An isoleucine sits among glutamates and lysines on a helix of the target, a thioredoxin family protein from Croceibacter. This oily spot and a nearby acidic loop form much of the site for a 112-residue nanobody. Nothing here is measured: structures and outcomes alike come from computational prediction.

Target sequence: MKSIFLLVFMLSSVLIQAQQDDVWLTDYNEAQKIAREKKLPLFMYFTGSDWCKPCIKLKEDYFETSEFLNKTNDFVLLMVDRPYRLDIISEVQMEKNKALIKKYNKENTFPLMLLLDYKGKVLKDISGYSGDPRYYRAFINENS

Starting nanobody: EVQLVESGGGLVQAGGSLRLSCVASGINIETASLAWYRQPPGNERDWVATIIRTRIYYADSVKGRFTVSRDNAKNTLYLQMNSLEPEDTATYYCWDSRRNIWGQGTLVTVSS

Predicted starting complex, target first:
């Protein structure tokens, strides 16, 4: 019984992680094009996947949950990762992400999430993570 | 090494149909995030469709006429194009945005 439960838990963790990786776009122009065509809001999320402890915690507390993943059809998601290691994202992706950080995250705040309308205008933002996912949940729910 | 190879382009009359293929190697099509783009003669590449695992987005200009699907056994992404119009004339590309890998493209010409 416990061994079967552990196997199911490990399988569920892999599935959740694969689903999250599959819901995040990584190219701004593609994300903006989809948002414009579908008239959906665009959430642009700035993270440091290998160093930002609040970002990692927020991912575990909210972005990996079924509640979040079940809502991802209602908006477009763009991940702007700025890892410390050079082997997590491609060199091309790193240069794209650095350009977006320079333009939209000039204070270098991580985590930062921006809400853009489908025309590309920044409407709202939320930054930091204290360990309470209710604020990010409200931000997503009230703006999608 | 990741490679994308498109095929299935050709000359077709307006109102006709074509199915494009994008054969992938070095990535698993079942879980990949891929897109179809097209480049009309003398113009920039324009977005057609995106597939993120099971989620599919279509440009409004092709919605209802074009369908994306995959064959996991053949590691192939398809673009079924129906009710083709002369404005659909373009070179069609398959793209992996995460690796910035494009296929060589396949030319579709729709005559009136």
């Amino acid at each position: 019984m416990k061994s079967i439960f552990l196997l199911v838990f490990m399988l569920s963790s892999v599935l959740i992680q694969a689903q999250q990786d599959d819901v995040w776009l990584t190219d701004y122009n593609e994300a903006q094009k989809i948002a414009r065509e579908k008239k959906l809001p665009l959430f642009m999320y700035f993270t440091g996947s290998d160093w930002c402890k609040p970002c990692i915690k927020l991912k575990e507390d909210y972005f990996e949950t079924s509640e979040f993943l079940n809502k991802t059809n209602d908006f477009v998601l763009l991940m702007v990762d700025r890892p410390y290691r050079l082997d997590i994202i491609s060199e091309v992706q790193m240069e794209k992400n650095k350009a977006l950080i320079k333009k939209y995250n000039k204070e270098n705040t991580f985590p930062l999430m921006l809400l853009l309308d489908y025309k590309g205008k920044v409407l709202k933002d939320i930054s930091g993570y204290s360990g309470d996912p209710r604020y990010y949940r409200a931000f997503i729910n009230e703006n999608s | 090494e990741v490679q994308l190879v498109e095929s299935g382009g050709g000359l077709v009359q307006a109102g006709g149909s074509l199915r494009l293929s994008c054969v992938a190697s070095g990535i698993n099509i079942e879980t990949a995030s891929l897109a179809w783009y097209r480049q009309p003669p003398g113009n920039e590449r324009d977005w057609v469709a995106t597939i993120i695992r099971t989620r599919i987005y279509y440009a409004d200009s092709v919605k209802g006429r074009f369908t994306v699907s995959r064959d996991n056994a053949k590691n192939t992404l398809y673009l079924q194009m129906n009710s083709l119009e002369p404005e659909d004339t373009a070179t069609y590309y398959c793209w992996d945005s995460r690796r910035n890998i494009w296929g060589q493209g396949t030319l579709v010409t729709v005559s009136s």

At the outset, the binder's W47, T50 and Y57 gather around that isoleucine, target I34, while CDR2 and CDR3 reach the target loop from D21 to D27. Each step mutates the baseline, meaning the best design so far.

## Step 1: R53G and A59Y

Do R53G and A59Y, both in CDR2, weaken or strengthen binding to the target? They are predicted to weaken it greatly.

In the baseline, R53 forms a salt bridge with target D22, and A59 only grazes target E37. The variant has no reliable placement on the target. Tyrosine may be too bulky for the alanine's spot, but this pair alone cannot separate the two effects. The starting design stays.

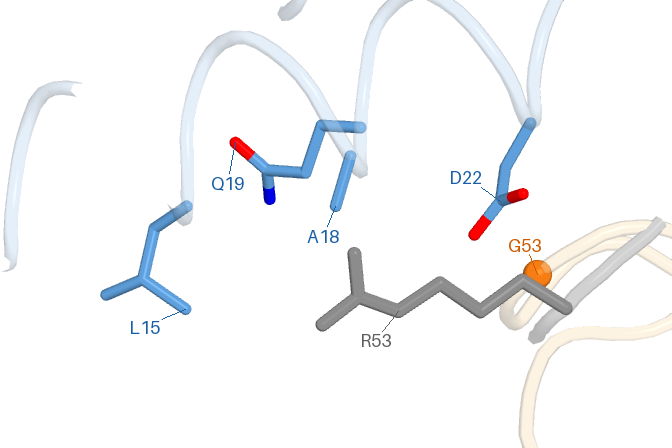
R53G is laid onto the earlier pose near target Q19 and D22, with the old side chain gray, the new residue orange and target residues blue. These views use one predicted model apiece and draw its polar contacts as dashes; the text follows the consensus of the predictions, so the two can differ.

## Step 2: R53G

Does R53G by itself reduce the binder's affinity? No, predicted affinity increases.

The salt bridge to target D22 gives way to a hydrogen bond between the two backbones. Binder I52 also gains contact with target W24, while binder R98 loses a hydrogen bond to the target's D21 backbone. Glycine's flexibility probably lets CDR2 lie closer to the loop. R53G joins the baseline, and the loss in step 1 now points to A59Y.

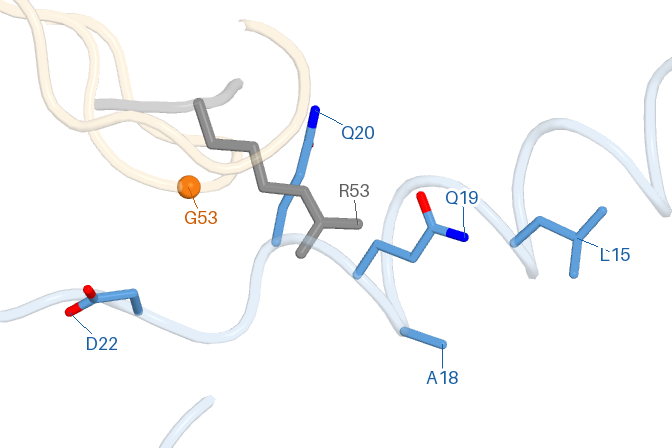
R53G is shown beside target Q19, Q20 and D22.

## Step 3: Y57E, R98S and N100S

Does a variant with Y57E in CDR2 and R98S and N100S in CDR3 retain less affinity than the baseline? Yes, it is predicted to retain far less.

Beforehand, Y57 rests against target I34 and N100 against target V92. R98 pairs with target D22, hydrogen bonds to the W24 backbone and lies along T26. Afterward, no dependable binding arrangement emerges. The serines may be too short, and glutamate is a poor partner for isoleucine, but the blame cannot be divided. None is kept.

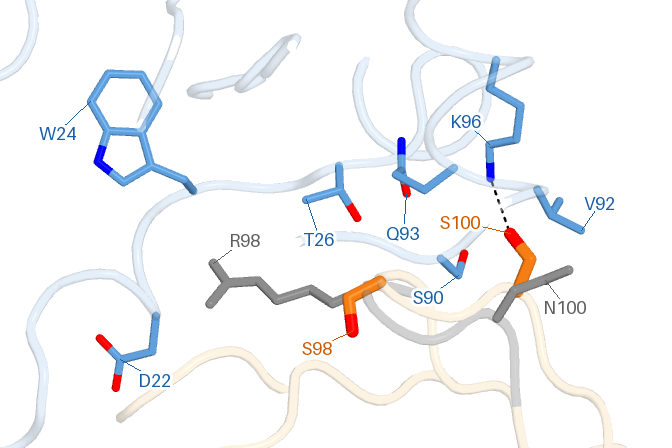
R98S and N100S are shown with target D22, W24, T26 and V92.

## Step 4: R55S

With R55S in CDR2, does the binder still hold on as well as before? No, its modelled hold is much weaker.

R55 lies against target T72 and N73 and hydrogen bonds to both. With serine, the binder's position becomes uncertain. Serine can form hydrogen bonds too, but it probably cannot reach this helix. The baseline keeps R55.

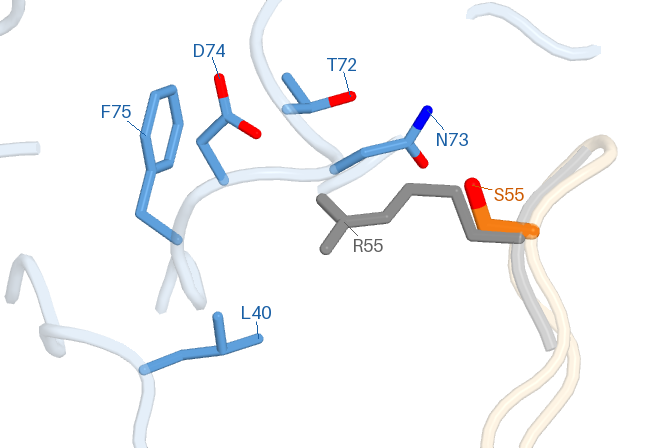
R55S is laid onto the earlier pose near target T72, N73 and D74.

## Step 5: I52T and R99N

True or false: a variant with I52T in CDR2 and R99N in CDR3 would outperform the baseline in binding. False, it is predicted to fall far short.

I52 nestles against the target loop from D22 through L25, whereas R99 only brushes target S90. The variant yields no trustworthy complex, so its contacts cannot tell us whether one mutation or the combination is responsible. The baseline is unchanged.

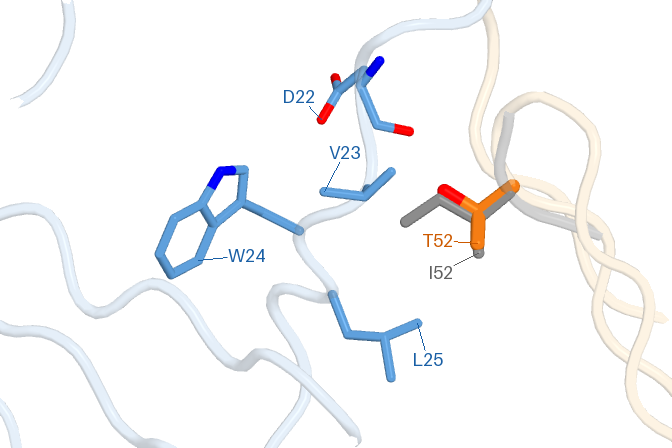
I52T is laid onto the earlier pose beside target D22, V23, W24 and L25.

## Step 6: T50H

Does T50H in CDR2 weaken or strengthen binding? It sharply weakens computed binding.

T50 hydrogen bonds to target E30 and presses against both E30 and I34. Threonine suits this mixed surface, offering a hydroxyl and a methyl group in little space. With histidine, no convincing docking remains, perhaps because the ring crowds the helix. T50 stays.

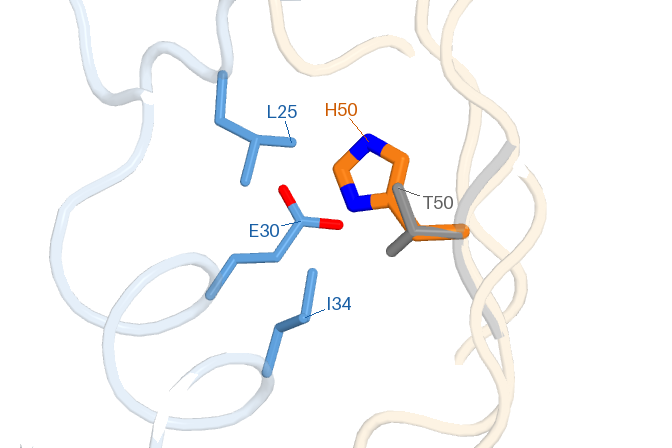
T50H is laid onto the earlier pose near target L25, E30 and I34.

## Step 7: R98V

Does R98V in CDR3 reduce affinity? Yes, predicted affinity falls steeply.

Arginine's salt bridge to target D22 and hydrogen bond to the W24 backbone both disappear, leaving valine in faint contact with target T26. This acidic loop appears to favor a long hydrogen bond donor, which also fits the result with serine in step 3. R98 is retained.

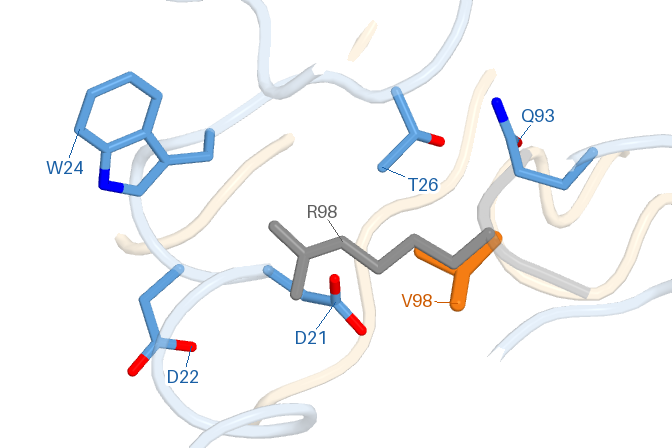
R98V is shown with target D22, W24 and T26.

## Step 8: R55E and Y58F

Does a variant with R55E and Y58F in CDR2 retain less affinity than the baseline? Yes, it is expected to retain less.

The binder docks differently. Position 55 leaves target T72 and N73 to form salt bridges with target R82 and K98. Y58 has a backbone hydrogen bond to target K38, but F58 has no lasting contact. Since phenylalanine has the same backbone, that loss probably reflects the move. New salt bridges need not mean a better design, and both mutations are dropped.

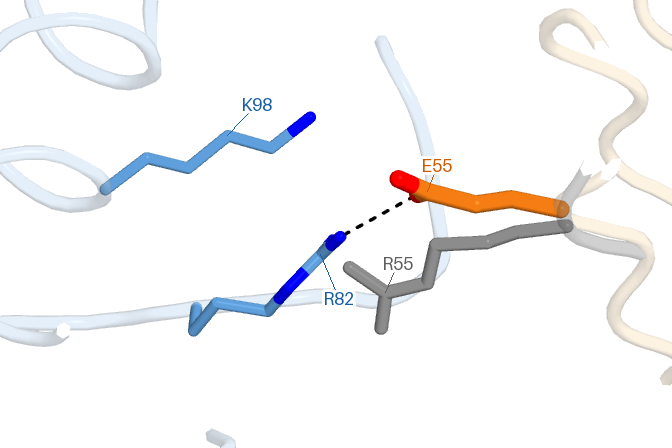
R55E is shown near target R82 and K98, with the old binder laid onto the new pose.

## Step 9: G53N

Does the G53N variant still hold onto the target as well as before? No, it is predicted to hold on less well.

Asparagine touches target D21 and D22, but glycine's backbone hydrogen bond with D22 is gone. Arginine also lacks that bond, suggesting that a side chain at this CDR2 position hinders close approach. G53 remains.

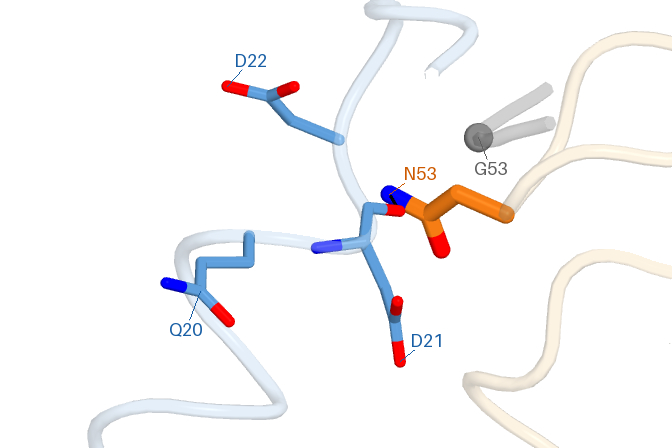
G53N is shown beside target Q20, D21 and D22.

## Step 10: R55D

True or false: the R55D variant would bind better than the baseline. False, its computed binding is far worse.

Arginine's hydrogen bonds to target T72 and N73 give way to an unresolved interface. Aspartate is short and negative, and nearby target D74 may repel it. Taken with serine and glutamate, this suggests that length and positive charge both matter here. The baseline stands.

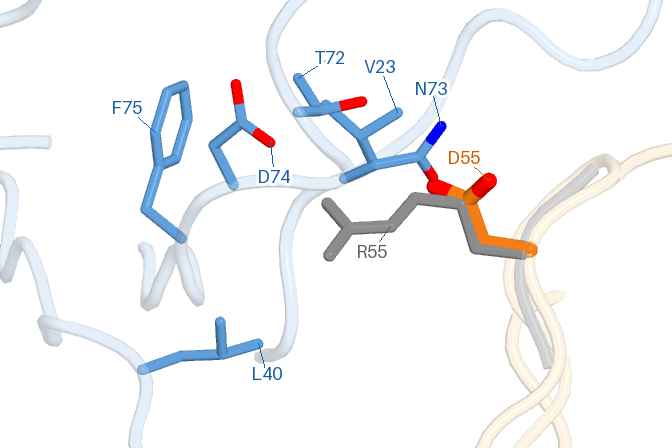
R55D is laid onto the earlier pose near target T72, N73 and D74.

## Step 11: T50D, G53H and Y58W

Do the CDR2 mutations T50D, G53H and Y58W weaken or strengthen binding? In the prediction, they weaken it severely.

The baseline residues hydrogen bond to target E30, D22 and K38, respectively, while the variant cannot be placed with any certainty. Aspartate may repel target E30, and histidine may obstruct the approach that glycine allows, though neither effect is isolated. All three are discarded.

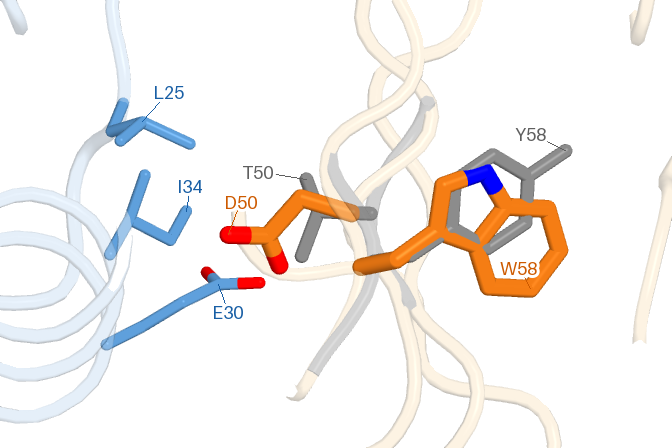
T50D and Y58W are laid onto the earlier pose with target L25, E30 and I34.

## Step 12: T54S and Y57W

Do T54S and Y57W in CDR2 reduce affinity? No, modelled affinity rises.

Position 54 has no consistent target contact before or after, and W57 lies against target I34 as tyrosine does. The larger ring may cover that oily spot more fully, but the gain belongs to the pair. It comes despite the loss of binder R55's hydrogen bond to target T72 and binder R98's salt bridge to target D22. Both mutations enter the baseline.

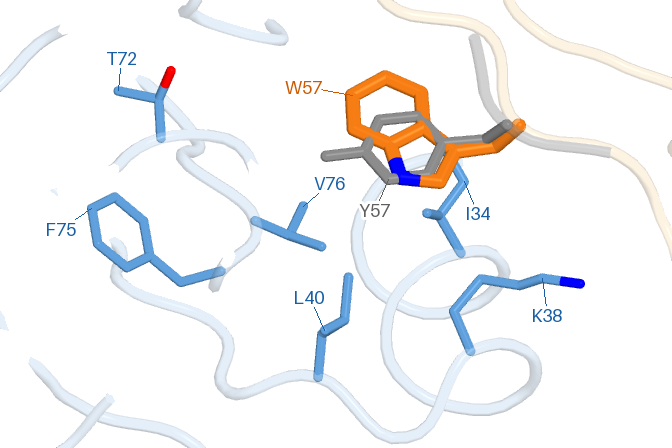
Y57W is shown among target I34, K38, L40 and F75.

## Step 13: I52T

Does the I52T variant retain less affinity than this baseline? No, it is predicted to hold more.

Threonine keeps isoleucine's contact with target V23 and L25 and adds a hydrogen bond to the D22 backbone. Nearby, binder G53's backbone bond to target D22 is re-established, and binder S54 gains backbone and side-chain hydrogen bonds to target D21.

Unlike in step 5, threonine arrives without R99N and alongside S54 and W57, so its value may depend on its company. I52T is carried forward.

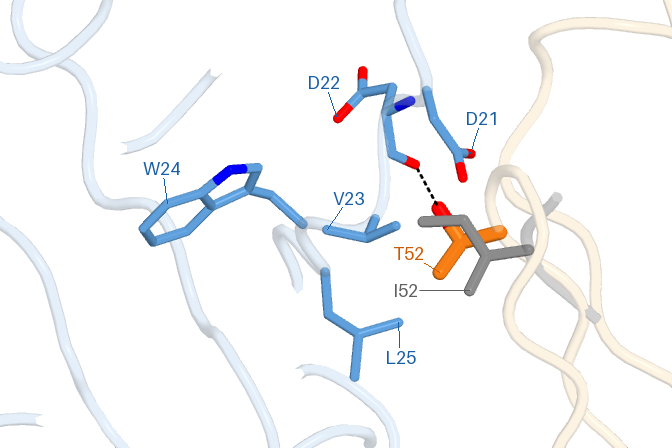
I52T is shown against the target loop from D21 to L25.

## Step 14: T31N

With T31N in CDR1, does the binder still hold on as well as before? Yes, about as well, according to the prediction.

Neither threonine nor asparagine makes sustained contact with the target, which probably explains why the exchange matters little. The baseline keeps T31.

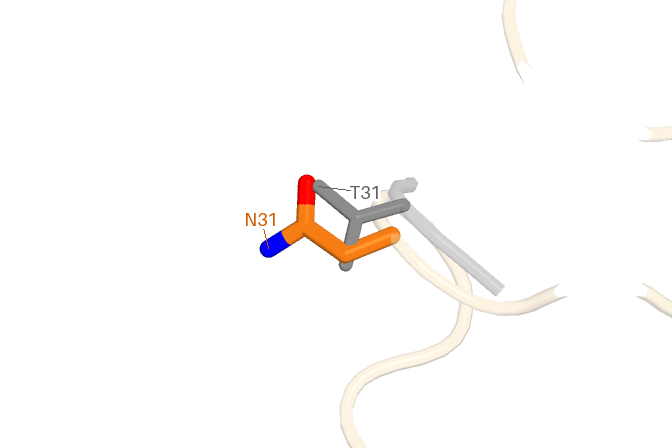
T31N is shown with no target residue close enough to draw.

## Step 15: E30R, T31N and R99N

True or false: a binder with E30R and T31N in CDR1 and R99N in CDR3 would outperform the baseline. True, it is predicted to bind better.

Binder positions 30 and 31 have no stable target contacts in either design. R99 skims target S90, and N99 skims S90 and V92. These contacts do not explain the gain, and only T31N has been tried alone, with little effect. All three are kept.

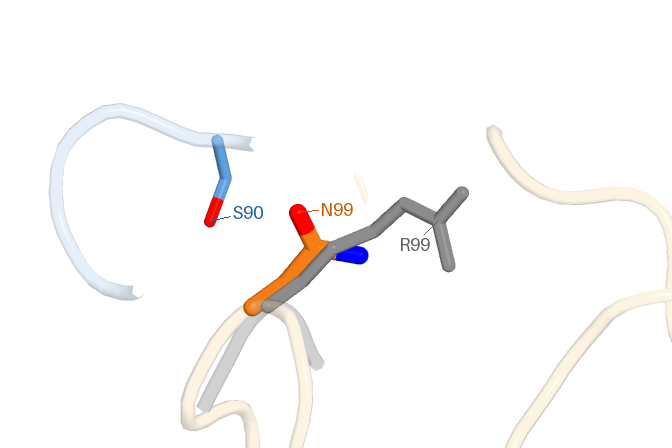
R99N is shown near target S90.

## The design and its target

The best design comes from step 15 and carries E30R, T31N, I52T, R53G, T54S, Y57W and R99N. It is predicted to bind far better than the start, with a confidently modelled interface.

Final nanobody: EVQLVESGGGLVQAGGSLRLSCVASGINIRNASLAWYRQPPGNERDWVATITGSRIWYADSVKGRFTVSRDNAKNTLYLQMNSLEPEDTATYYCWDSRNNIWGQGTLVTVSS

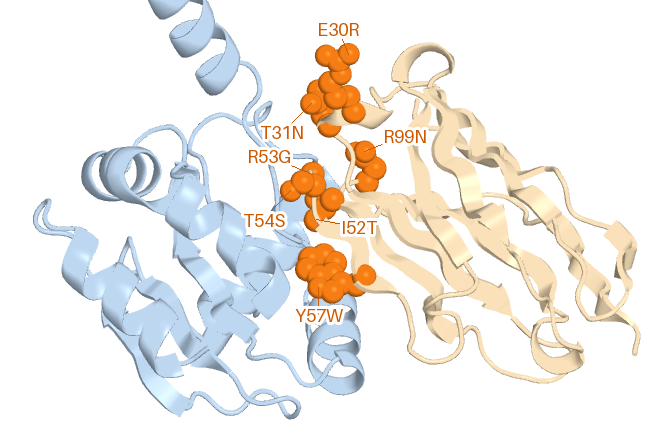
The whole final complex shows the target in pale blue and the binder in pale orange, with side chains that differ from the start as orange spheres.

What, then, does this target want? Along its acidic loop, the predictions favor small binder residues that hydrogen bond at close range: T52, G53 and S54 against target D21 and D22. They also favor the long arginine at binder position 98, which reaches target D22, W24 and T26.

Around target I34, they favor a compact threonine at binder position 50, bonded to target E30, and a large aromatic at 57. Position 55 does best as arginine, reaching target T72 and N73. Binder W47 and W95 add packing, and binder D46 and D60 pair with target K33 and K38, though no step tests these four.

The predictions argue against shortening the binder's R55 or R98, placing an acid at 55, adding a side chain at 53, or putting a bulky ring at 50 or 59.